Substitutions in an antibody Fv against a Chloroflexota response regulator

The target is a response regulator from Chloroflexota, possibly one domain of it: MTSGGRATILLVEDECALRVLAAKVLSDHGYTVLTASNGAEALQIADAPSVPEIDLLLTDVIMPIMGGKEVADRLTANRPSLKVLFTSGYAYDAIAS

The starting Fv, numbered sequentially along each chain, is: VH: EVQLVESGGGLVQPGGSLRLSCAASGFDISDHTMHWVRQAPGKGLEWVGWILANYGYTDYADSVKGRFTISADTSKNTAYLQMNSLRAEDTAVYYCARYDGALDYWGQGTLVTVSS VL: DIQMTQSPSSLSASVGDRVTITCRASQDIDNYLAWYQQKPGKAPKLLIYSASTLRSGVPSRFSGSGSGTDFTLTISSLQPEDFATYYCQQSGSQPFTFGQGTKVEIK

Modelled complex:
């Protein structure tokens, strides 16, 4: 499949060490990776005027503040082409493949 | 050890410009949103804006939109605040801070005084 | 913009007192609320995030509670080093906004 540009992933992960590792794995596979430490930050990044259209939301299902389902519901409300993938932890290198 | 150090503050006339720097160590600024927060003398805290350093994406408080620009140089692990068209009400200590669930690390602040 | 209203603006208390500071948001912010301590001439220091999560290294006499619009910071037994101004801050919606601060003085 031919692509004209890099896919943009919004990665929501509240654990700093895991977020850094996941972002590196995904960026090494050629993705543009925007990282957020919680659901509110994810929404703010996604809504910022300069941020490009996000192709994939990659989020933990259960987070201490705003769960991944709630983040996904809010972001997909006006983004019909946004794809969502929920994860429960250490699957990031499988997802990148 | 996470550390943030602001610099570049000083005295400037109304309508002038000034650029602040926020040098980070102990972490890579590409891994967090970096924020600027200011505090007028004897007053409370006011959020100024943030940057995603890797890609240069930003957002701003309404009070500074169009006058202030946040930028970053990831090779120097440094964020910047360019302040133009300065007004007396911009007089404050300016802090940079890292966001990770909250503003968990702050610099010491740098004072900007806008006065004739 | 979400307005954050702290009460009281200032208070005086004795060492050992229980101190309670409240913060009210003008809109529901879930639990995207942090508490900061600021001593004169110093940068703010994060105490509590996510309304009730104590930052590592912060003494256990500090606690936070609340969700939605009403939040509380409690100091269970005030110590001399707790003399400071305390700010709440919401990060649920931009712009991030702070309460006006609560100055705590030791009698």
């Amino acid at each position: 499949m031919t692509s004209g540009g890099r896919a943009t992933i919004l990665l929501v992960e509240d654990e700093c060490a895991l977020r850094v590792l996941a972002a590196k794995v995904l960026s090494d596979h050629g993705y543009t990776v925007l990282t957020a430490s919680n659901g509110a930050e994810a929404l703010q990044i996604a809504d910022a005027p300069s941020v490009p259209e996000i192709d994939l939301l990659l989020t933990d299902v259960i987070m201490p503040i705003m769960g991944g389902k709630e983040v996904a519901d809010r972001l997909t409300a006006n983004r019909p082409s946004l794809k969502v993938l929920f994860t429960s932890g250490y699957a990031y290198d499988a997802i990148a493949s | 050890e996470v550390q943030l150090v602001e610099s570049g503050g000083g005295l400037v006339q109304p309508g002038g410009s000034l650029r602040l720097s926020c040098a980070a160590s102990g972490f890579d600024i590409s891994d967090h949103t970096m924020h600027w927060v200011r505090q007028a003398p004897g007053k409370g805290l006011e959020w100024v804006g943030w940057i995603l350093a890797n890609y240069g994406y930003t957002d701003y408080a309404d009070s500074v939109k169009g006058r202030f620009t946040i930028s970053a140089d990831t090779s120097k692990n440094t964020a910047y605040l360019q302040m133009n068209s300065l007004r007396a009400e911009d007089t404050a200590v300016y802090y940079c801070a890292r966001y990770d669930g909250a503003l968990d690390y702050w610099g010491q602040g740098t004072l900007v005084t806008v006065s004739s | 913009d979400i307005q954050m209203t702290q009460s009281p603006s200032s208070l005086s208390a004795s060492v050992g007192d229980r101190v309670t500071i409240t913060c009210r948001a003008s809109q529901d912010i879930d639990n995207y609320l942090a508490w900061y301590q600021q001593k004169p001439g110093k940068a703010p220091k994060l105490l509590i995030y996510s309304a009730s999560t104590l930052r590592s290294g912060v003494p256990s006499r500090f606690s936070g509670s609340g969700s939605g619009t009403d939040f509380t910071l409690t100091i269970s037994s005030l110590q001399p080093e707790d003399f400071a101004t305390y700010y709440c801050q919401q990060s649920g919606s931009q712009p991030f906004t702070f309460g006006q601060g609560t100055k705590v003085e030791i009698k």

Nothing here has been assayed; all structures and effects on binding are computed predictions.

VL Y32L/S50Y leaves the binder's predicted hold on the target looser than that of the starting sequence, which remains the parent sequence. In CDR-L1, Y32 lies against target N38, A40, I65 and M66 and hydrogen-bonds to the A40 backbone, while S50 in CDR-L2 meets target I65. The variant cannot be placed reliably, but leucine's inability to make that hydrogen bond is one plausible cause.

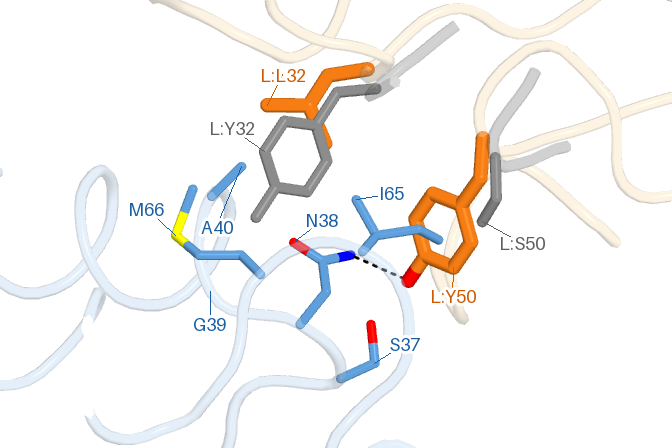
VL Y32L/S50Y near target N38, A40, I65 and M66, with old side chains gray, new ones orange and target residues blue. Here and below, any dashes link polar atoms that lie close in one sampled model; the discussion ignores those that don't recur across predictions.

Carrying VH Y57N and VL F96Y, the modelled complex appears far less stable than the parent's. Y57 in CDR-H2 covers target L34, S50, V51 and P52, and F96 in CDR-L3 rests against target Q44. No dependable binding geometry emerges, though a small amide seems ill suited to the mostly nonpolar patch around L34.

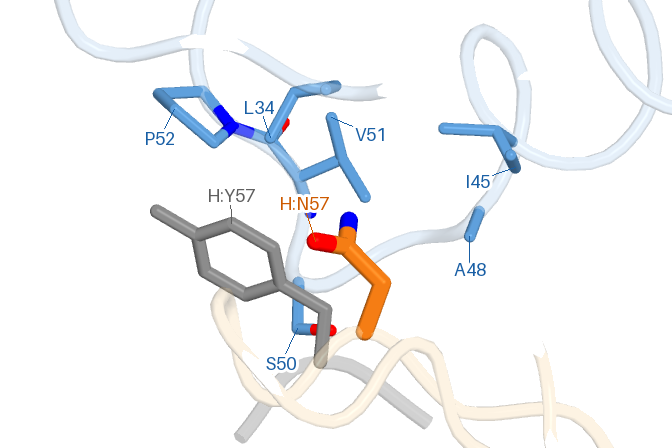
VH Y57N, laid onto the parent's pose, near target L34, V51 and P52.

Introduced together, VH D100E and VL G92H give a predicted affinity that is severely compromised. D100 in CDR-H3 forms a salt bridge with target R19, and G92 only grazes target A40 and Q44. With the variant's position uncertain, either glutamate's extra length or histidine's bulk could be responsible.

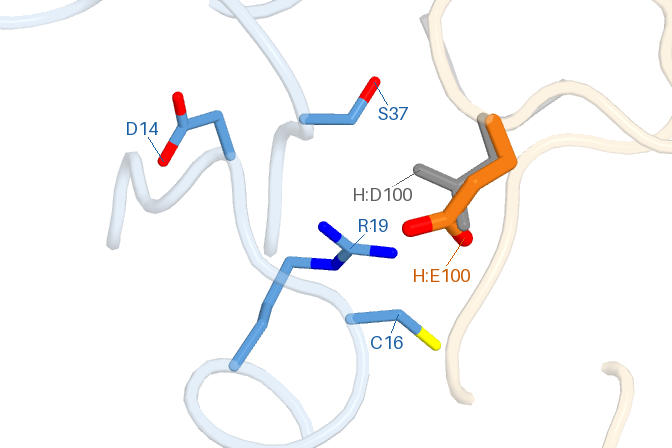
VH D100E, laid onto the parent's pose, near target R19.

For VH L52A with VL S93L, the forecast is much worse binding. L52 in CDR-H2 leans on target I45, whereas S93 hardly reaches target Q44. Alanine would offer I45 less hydrophobic surface, although the model settles on no arrangement that could confirm this.

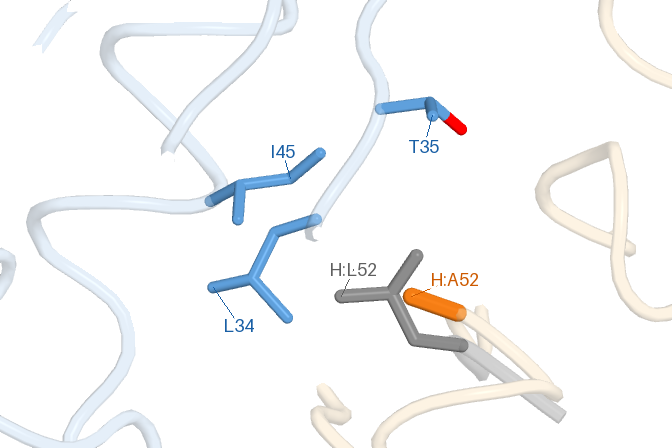
VH L52A, laid onto the parent's pose, near target L34 and I45.

The computed effect of VH D31V/T33D on binding is strongly unfavorable. In the parent's CDR-H1, D31 touches target V20 and T33 hydrogen-bonds to target E41. The new contacts are unresolved, but replacing that hydroxyl with a carboxylate would probably repel E41.

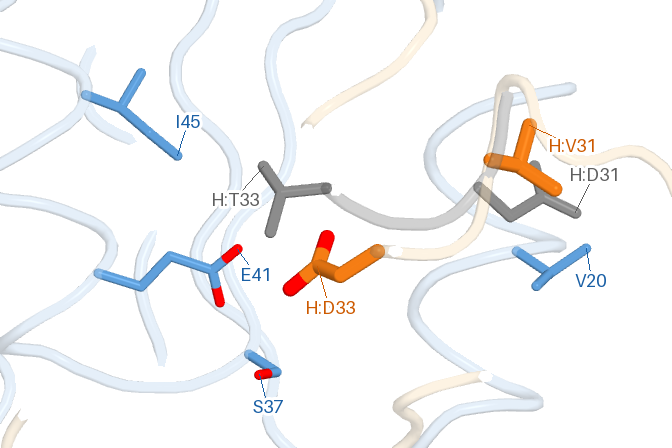
VH D31V/T33D near target V20 and E41.

With VH Y55N and VL G92S introduced, predicted affinity rises, and this variant becomes the parent sequence. Y55 in CDR-H2 spans target strand residues T32, V33 and L34; the smaller asparagine gives up T32 but keeps the L34 contact and a hydrogen bond to the V33 backbone. VL S92 gains a backbone hydrogen bond to target Q44. The contributions of the two substitutions cannot be separated here.

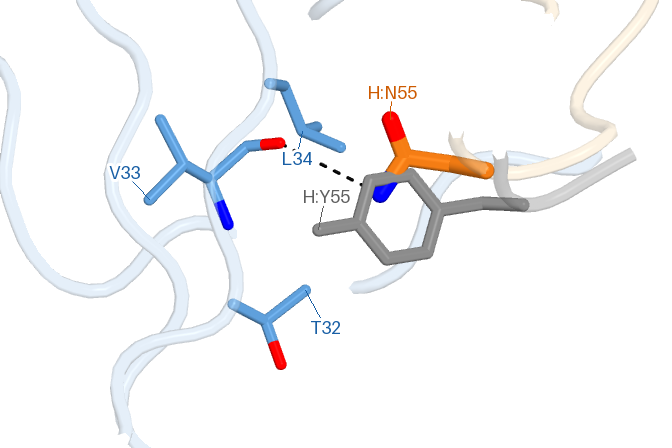
VH Y55N beside target T32, V33 and L34.

VH T33Y/N55I leaves the modelled hold on the target far looser. The parent's hydrogen bonds from these positions, to target E41 and the V33 backbone, are both at risk: tyrosine carries its hydroxyl much farther out, and isoleucine has no polar group. The variant yields no trustworthy structure to test this.

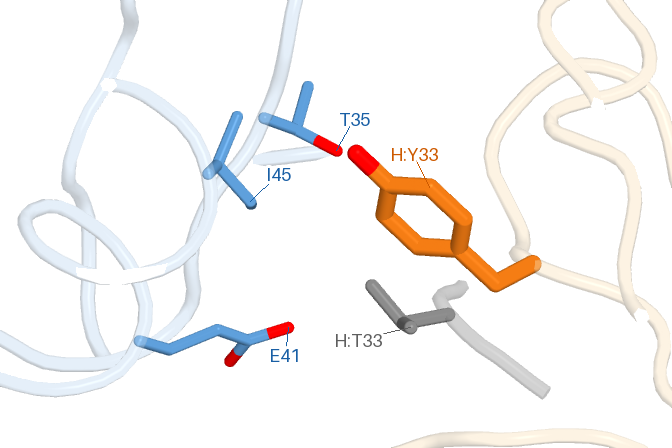
VH T33Y near target T35, E41 and I45.

Carrying VH Y57H/D100N, the complex is predicted to be much less stable. Histidine brings a smaller, more polar ring to the target's L34, V51 and P52, and asparagine lacks the charge that pairs with target R19. Both explanations are inferences, since the binding mode is undetermined.

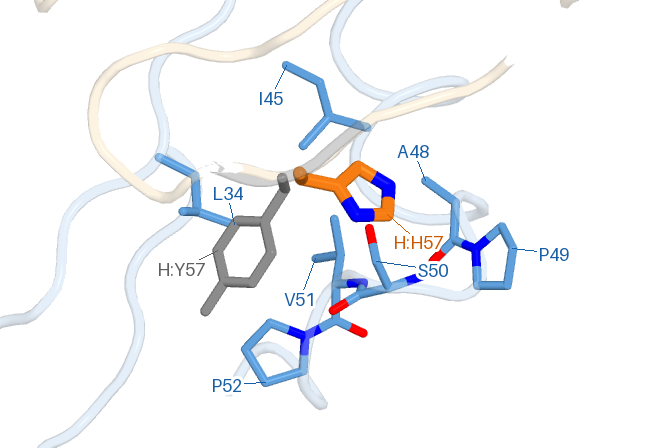
VH Y57H, laid onto the parent's pose, near target L34, V51 and P52.

VH D31Y/Y57I gives an improved predicted affinity, and both substitutions pass into the parent sequence. Where D31 meets only target V20, tyrosine extends along the helix over V20, A23 and K24, and its backbone hydrogen-bonds to target T35. I57 relinquishes target S50 but retains L34, V51 and P52, and nearby VH D59 now meets target P49. The pair probably benefits from matching nonpolar surfaces at both sites.

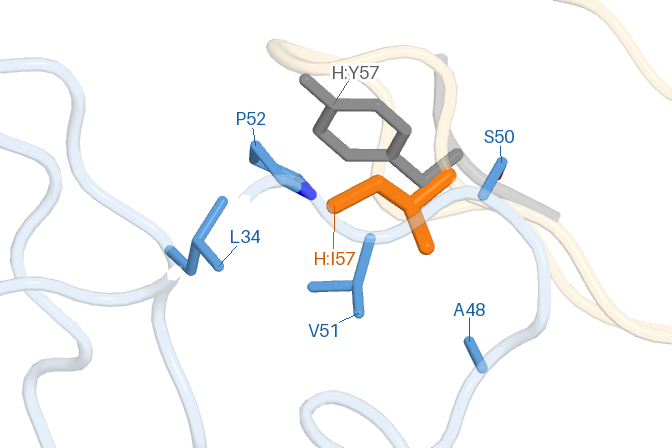
VH Y57I beside target L34, S50, V51 and P52.

For VH T58D/D59N, the prediction is little change, so the parent stays. Position 58 skims the target loop of A48, P49 and S50 as either threonine or aspartate, while N59 makes lighter contact with P49 than D59 does. This edge of the interface seems tolerant.

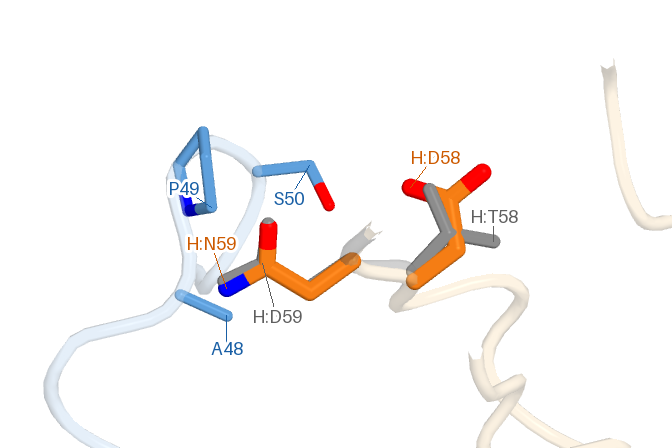
VH T58D/D59N beside target A48, P49 and S50.

The computed effect of VH G56S with VL S92T is neutral. G56 only brushes target S50, and serine finds no lasting partner. T92 keeps the hydrogen bond to target Q44, understandably, since the binder's backbone makes it.

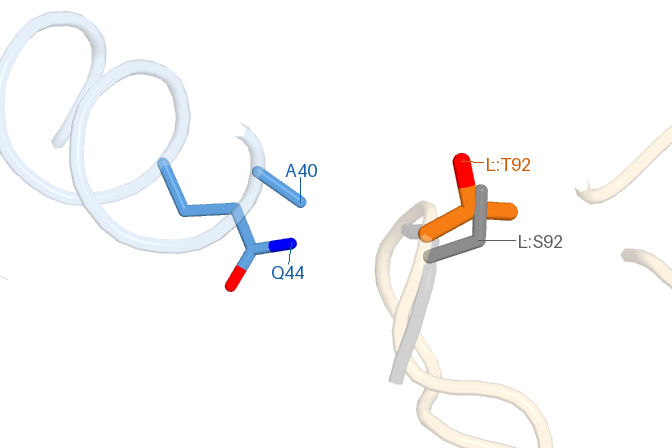
VL S92T beside target A40 and Q44.

With VH Y99I/D100T introduced, predicted affinity falls sharply. Y99 hydrogen-bonds to target N38 and lies against E41, while D100 pairs with target R19. The variant has no well-defined placement, but its side chains could reproduce neither the tyrosine's hydrogen bond nor the salt bridge.

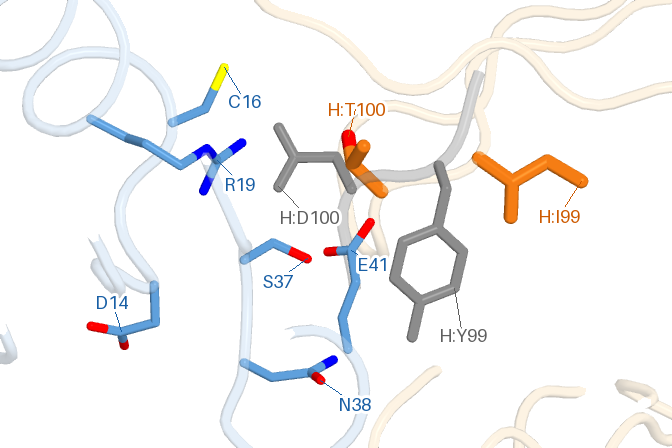
VH Y99I/D100T, laid onto the parent's pose, near target R19, N38 and E41.

VH L52P/N55R leaves the predicted grip much looser. L52 by now touches both target L34 and I45, and proline keeps only I45. N55, now simply resting on L34, becomes an arginine that also reaches target T32. VH W50 trades target A48 for Q44, and VH D59 loses target P49, suggesting a disturbed CDR-H2 loop.

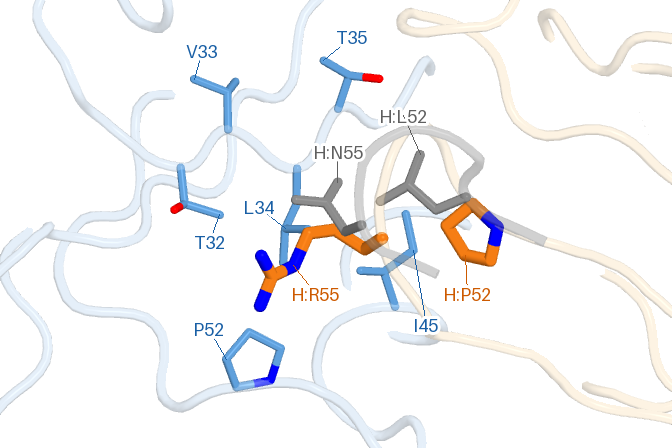
VH L52P/N55R near target T32, L34 and I45.

Carrying VH D100G and VL Y32K, the modelled complex appears far less stable. Glycine removes the salt bridge to target R19, and lysine replaces the ring that covers target N38, A40 and I65 with a flexible, charged chain. Either loss could matter, and the model offers no credible complex to distinguish them.

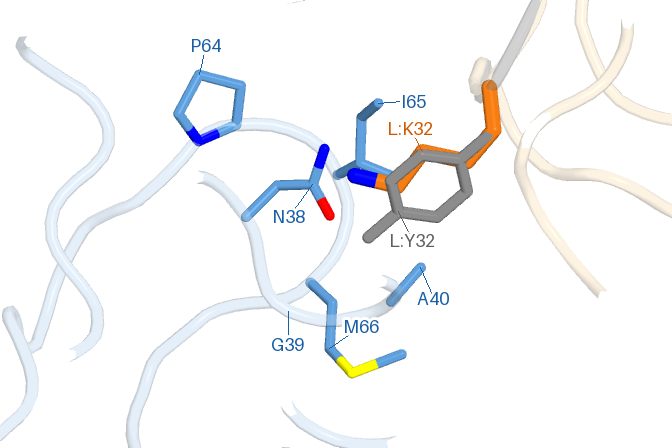
VL Y32K, laid onto the parent's pose, near target N38, A40 and I65.

VL S92D/S93T gives a predicted affinity that is essentially conserved. D92 preserves the backbone hydrogen bond to target Q44, and T93 is as marginal to Q44 as serine is. Neither side chain seems to contribute much.

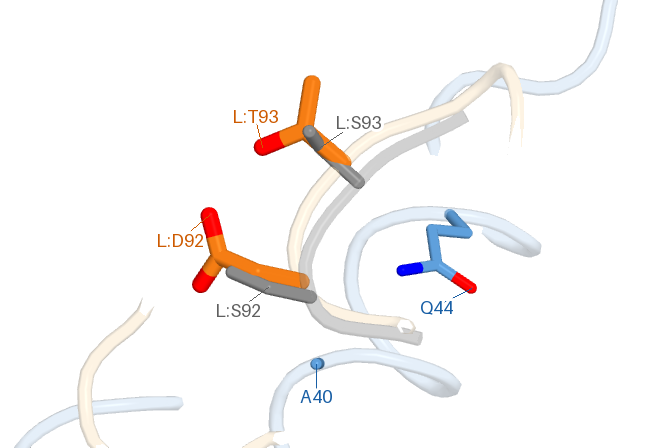
VL S92D/S93T beside target A40 and Q44.

For VL S92G/Q94E, the model expects no real change. Position 94 stays at the fringe of target Q44, and VH D59 loses target P49 without evident cost. Even glycine at 92 keeps the backbone bond to Q44, hinting that the earlier gain with VL G92S owes more to the accompanying VH Y55N.

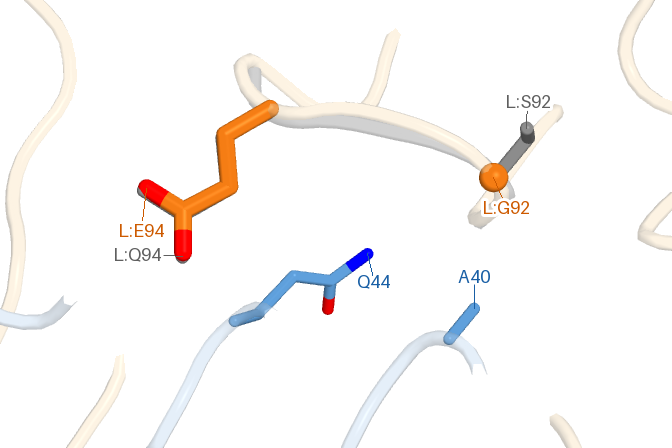
VL S92G/Q94E beside target A40 and Q44.

The computed verdict on VH Y31P/L52V is strongly unfavorable. P31 retains target V20 and the backbone bond to T35 but abandons A23 and K24, while V52 holds target I45 without reaching L34. The loss of nonpolar coverage at both sites is a likely explanation.

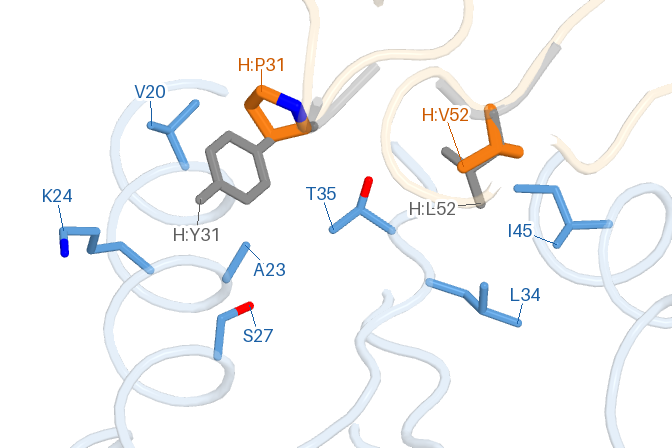
VH Y31P/L52V near target V20, A23, K24, L34 and I45.

With VH D59N and VL D30P introduced, predicted affinity holds steady, and the parent is retained. N59 eases away from target P49, while proline in CDR-L1 settles against target I65, which aspartate scarcely meets. These changes may be minor or may offset each other.

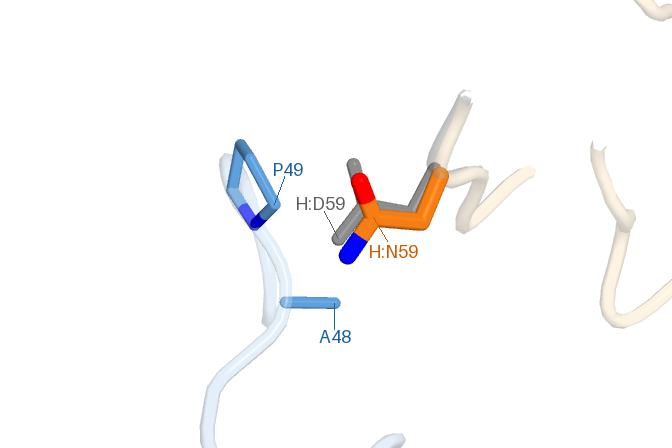
VH D59N beside target A48 and P49.

The best design overall carries VH D31Y/Y55N/Y57I and VL G92S. It has a confidently modelled interface and is predicted to bind far better than the starting Fv: VH: EVQLVESGGGLVQPGGSLRLSCAASGFDISYHTMHWVRQAPGKGLEWVGWILANNGITDYADSVKGRFTISADTSKNTAYLQMNSLRAEDTAVYYCARYDGALDYWGQGTLVTVSS VL: DIQMTQSPSSLSASVGDRVTITCRASQDIDNYLAWYQQKPGKAPKLLIYSASTLRSGVPSRFSGSGSGTDFTLTISSLQPEDFATYYCQQSSSQPFTFGQGTKVEIK

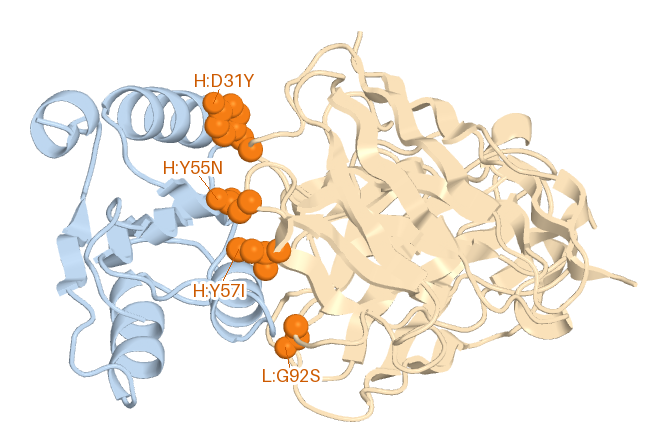
The final complex, with the target pale blue, the binder pale orange and side chains that differ from the start as orange spheres.

For this target, the predictions favor nonpolar coverage combined with a few well-placed polar groups, although paired substitutions leave each position's share uncertain. The favored cover is tyrosine at VH 31 over target V20, A23 and K24, and VH W50, L52 and I57 over the surface formed by target L34, I45, A48, V51 and P52, with a compact asparagine at VH 55. The polar anchors are VH T33 to target E41, VH Y99 to target N38, VH D100 to target R19 and VL Y32 to the target A40 backbone. Target Q44 is met by VL F96 and the backbones of VL 91 and 92, and target S37 by the backbone of VH G101.

The predictions argue against shortening VH L52, placing polar residues at VH 57, bringing an acid near target E41, or replacing the anchors, even with glutamate for VH D100. VH 56, 58 and 59 and VL 30 and 92 to 94 accept modest substitutions with little predicted gain or loss.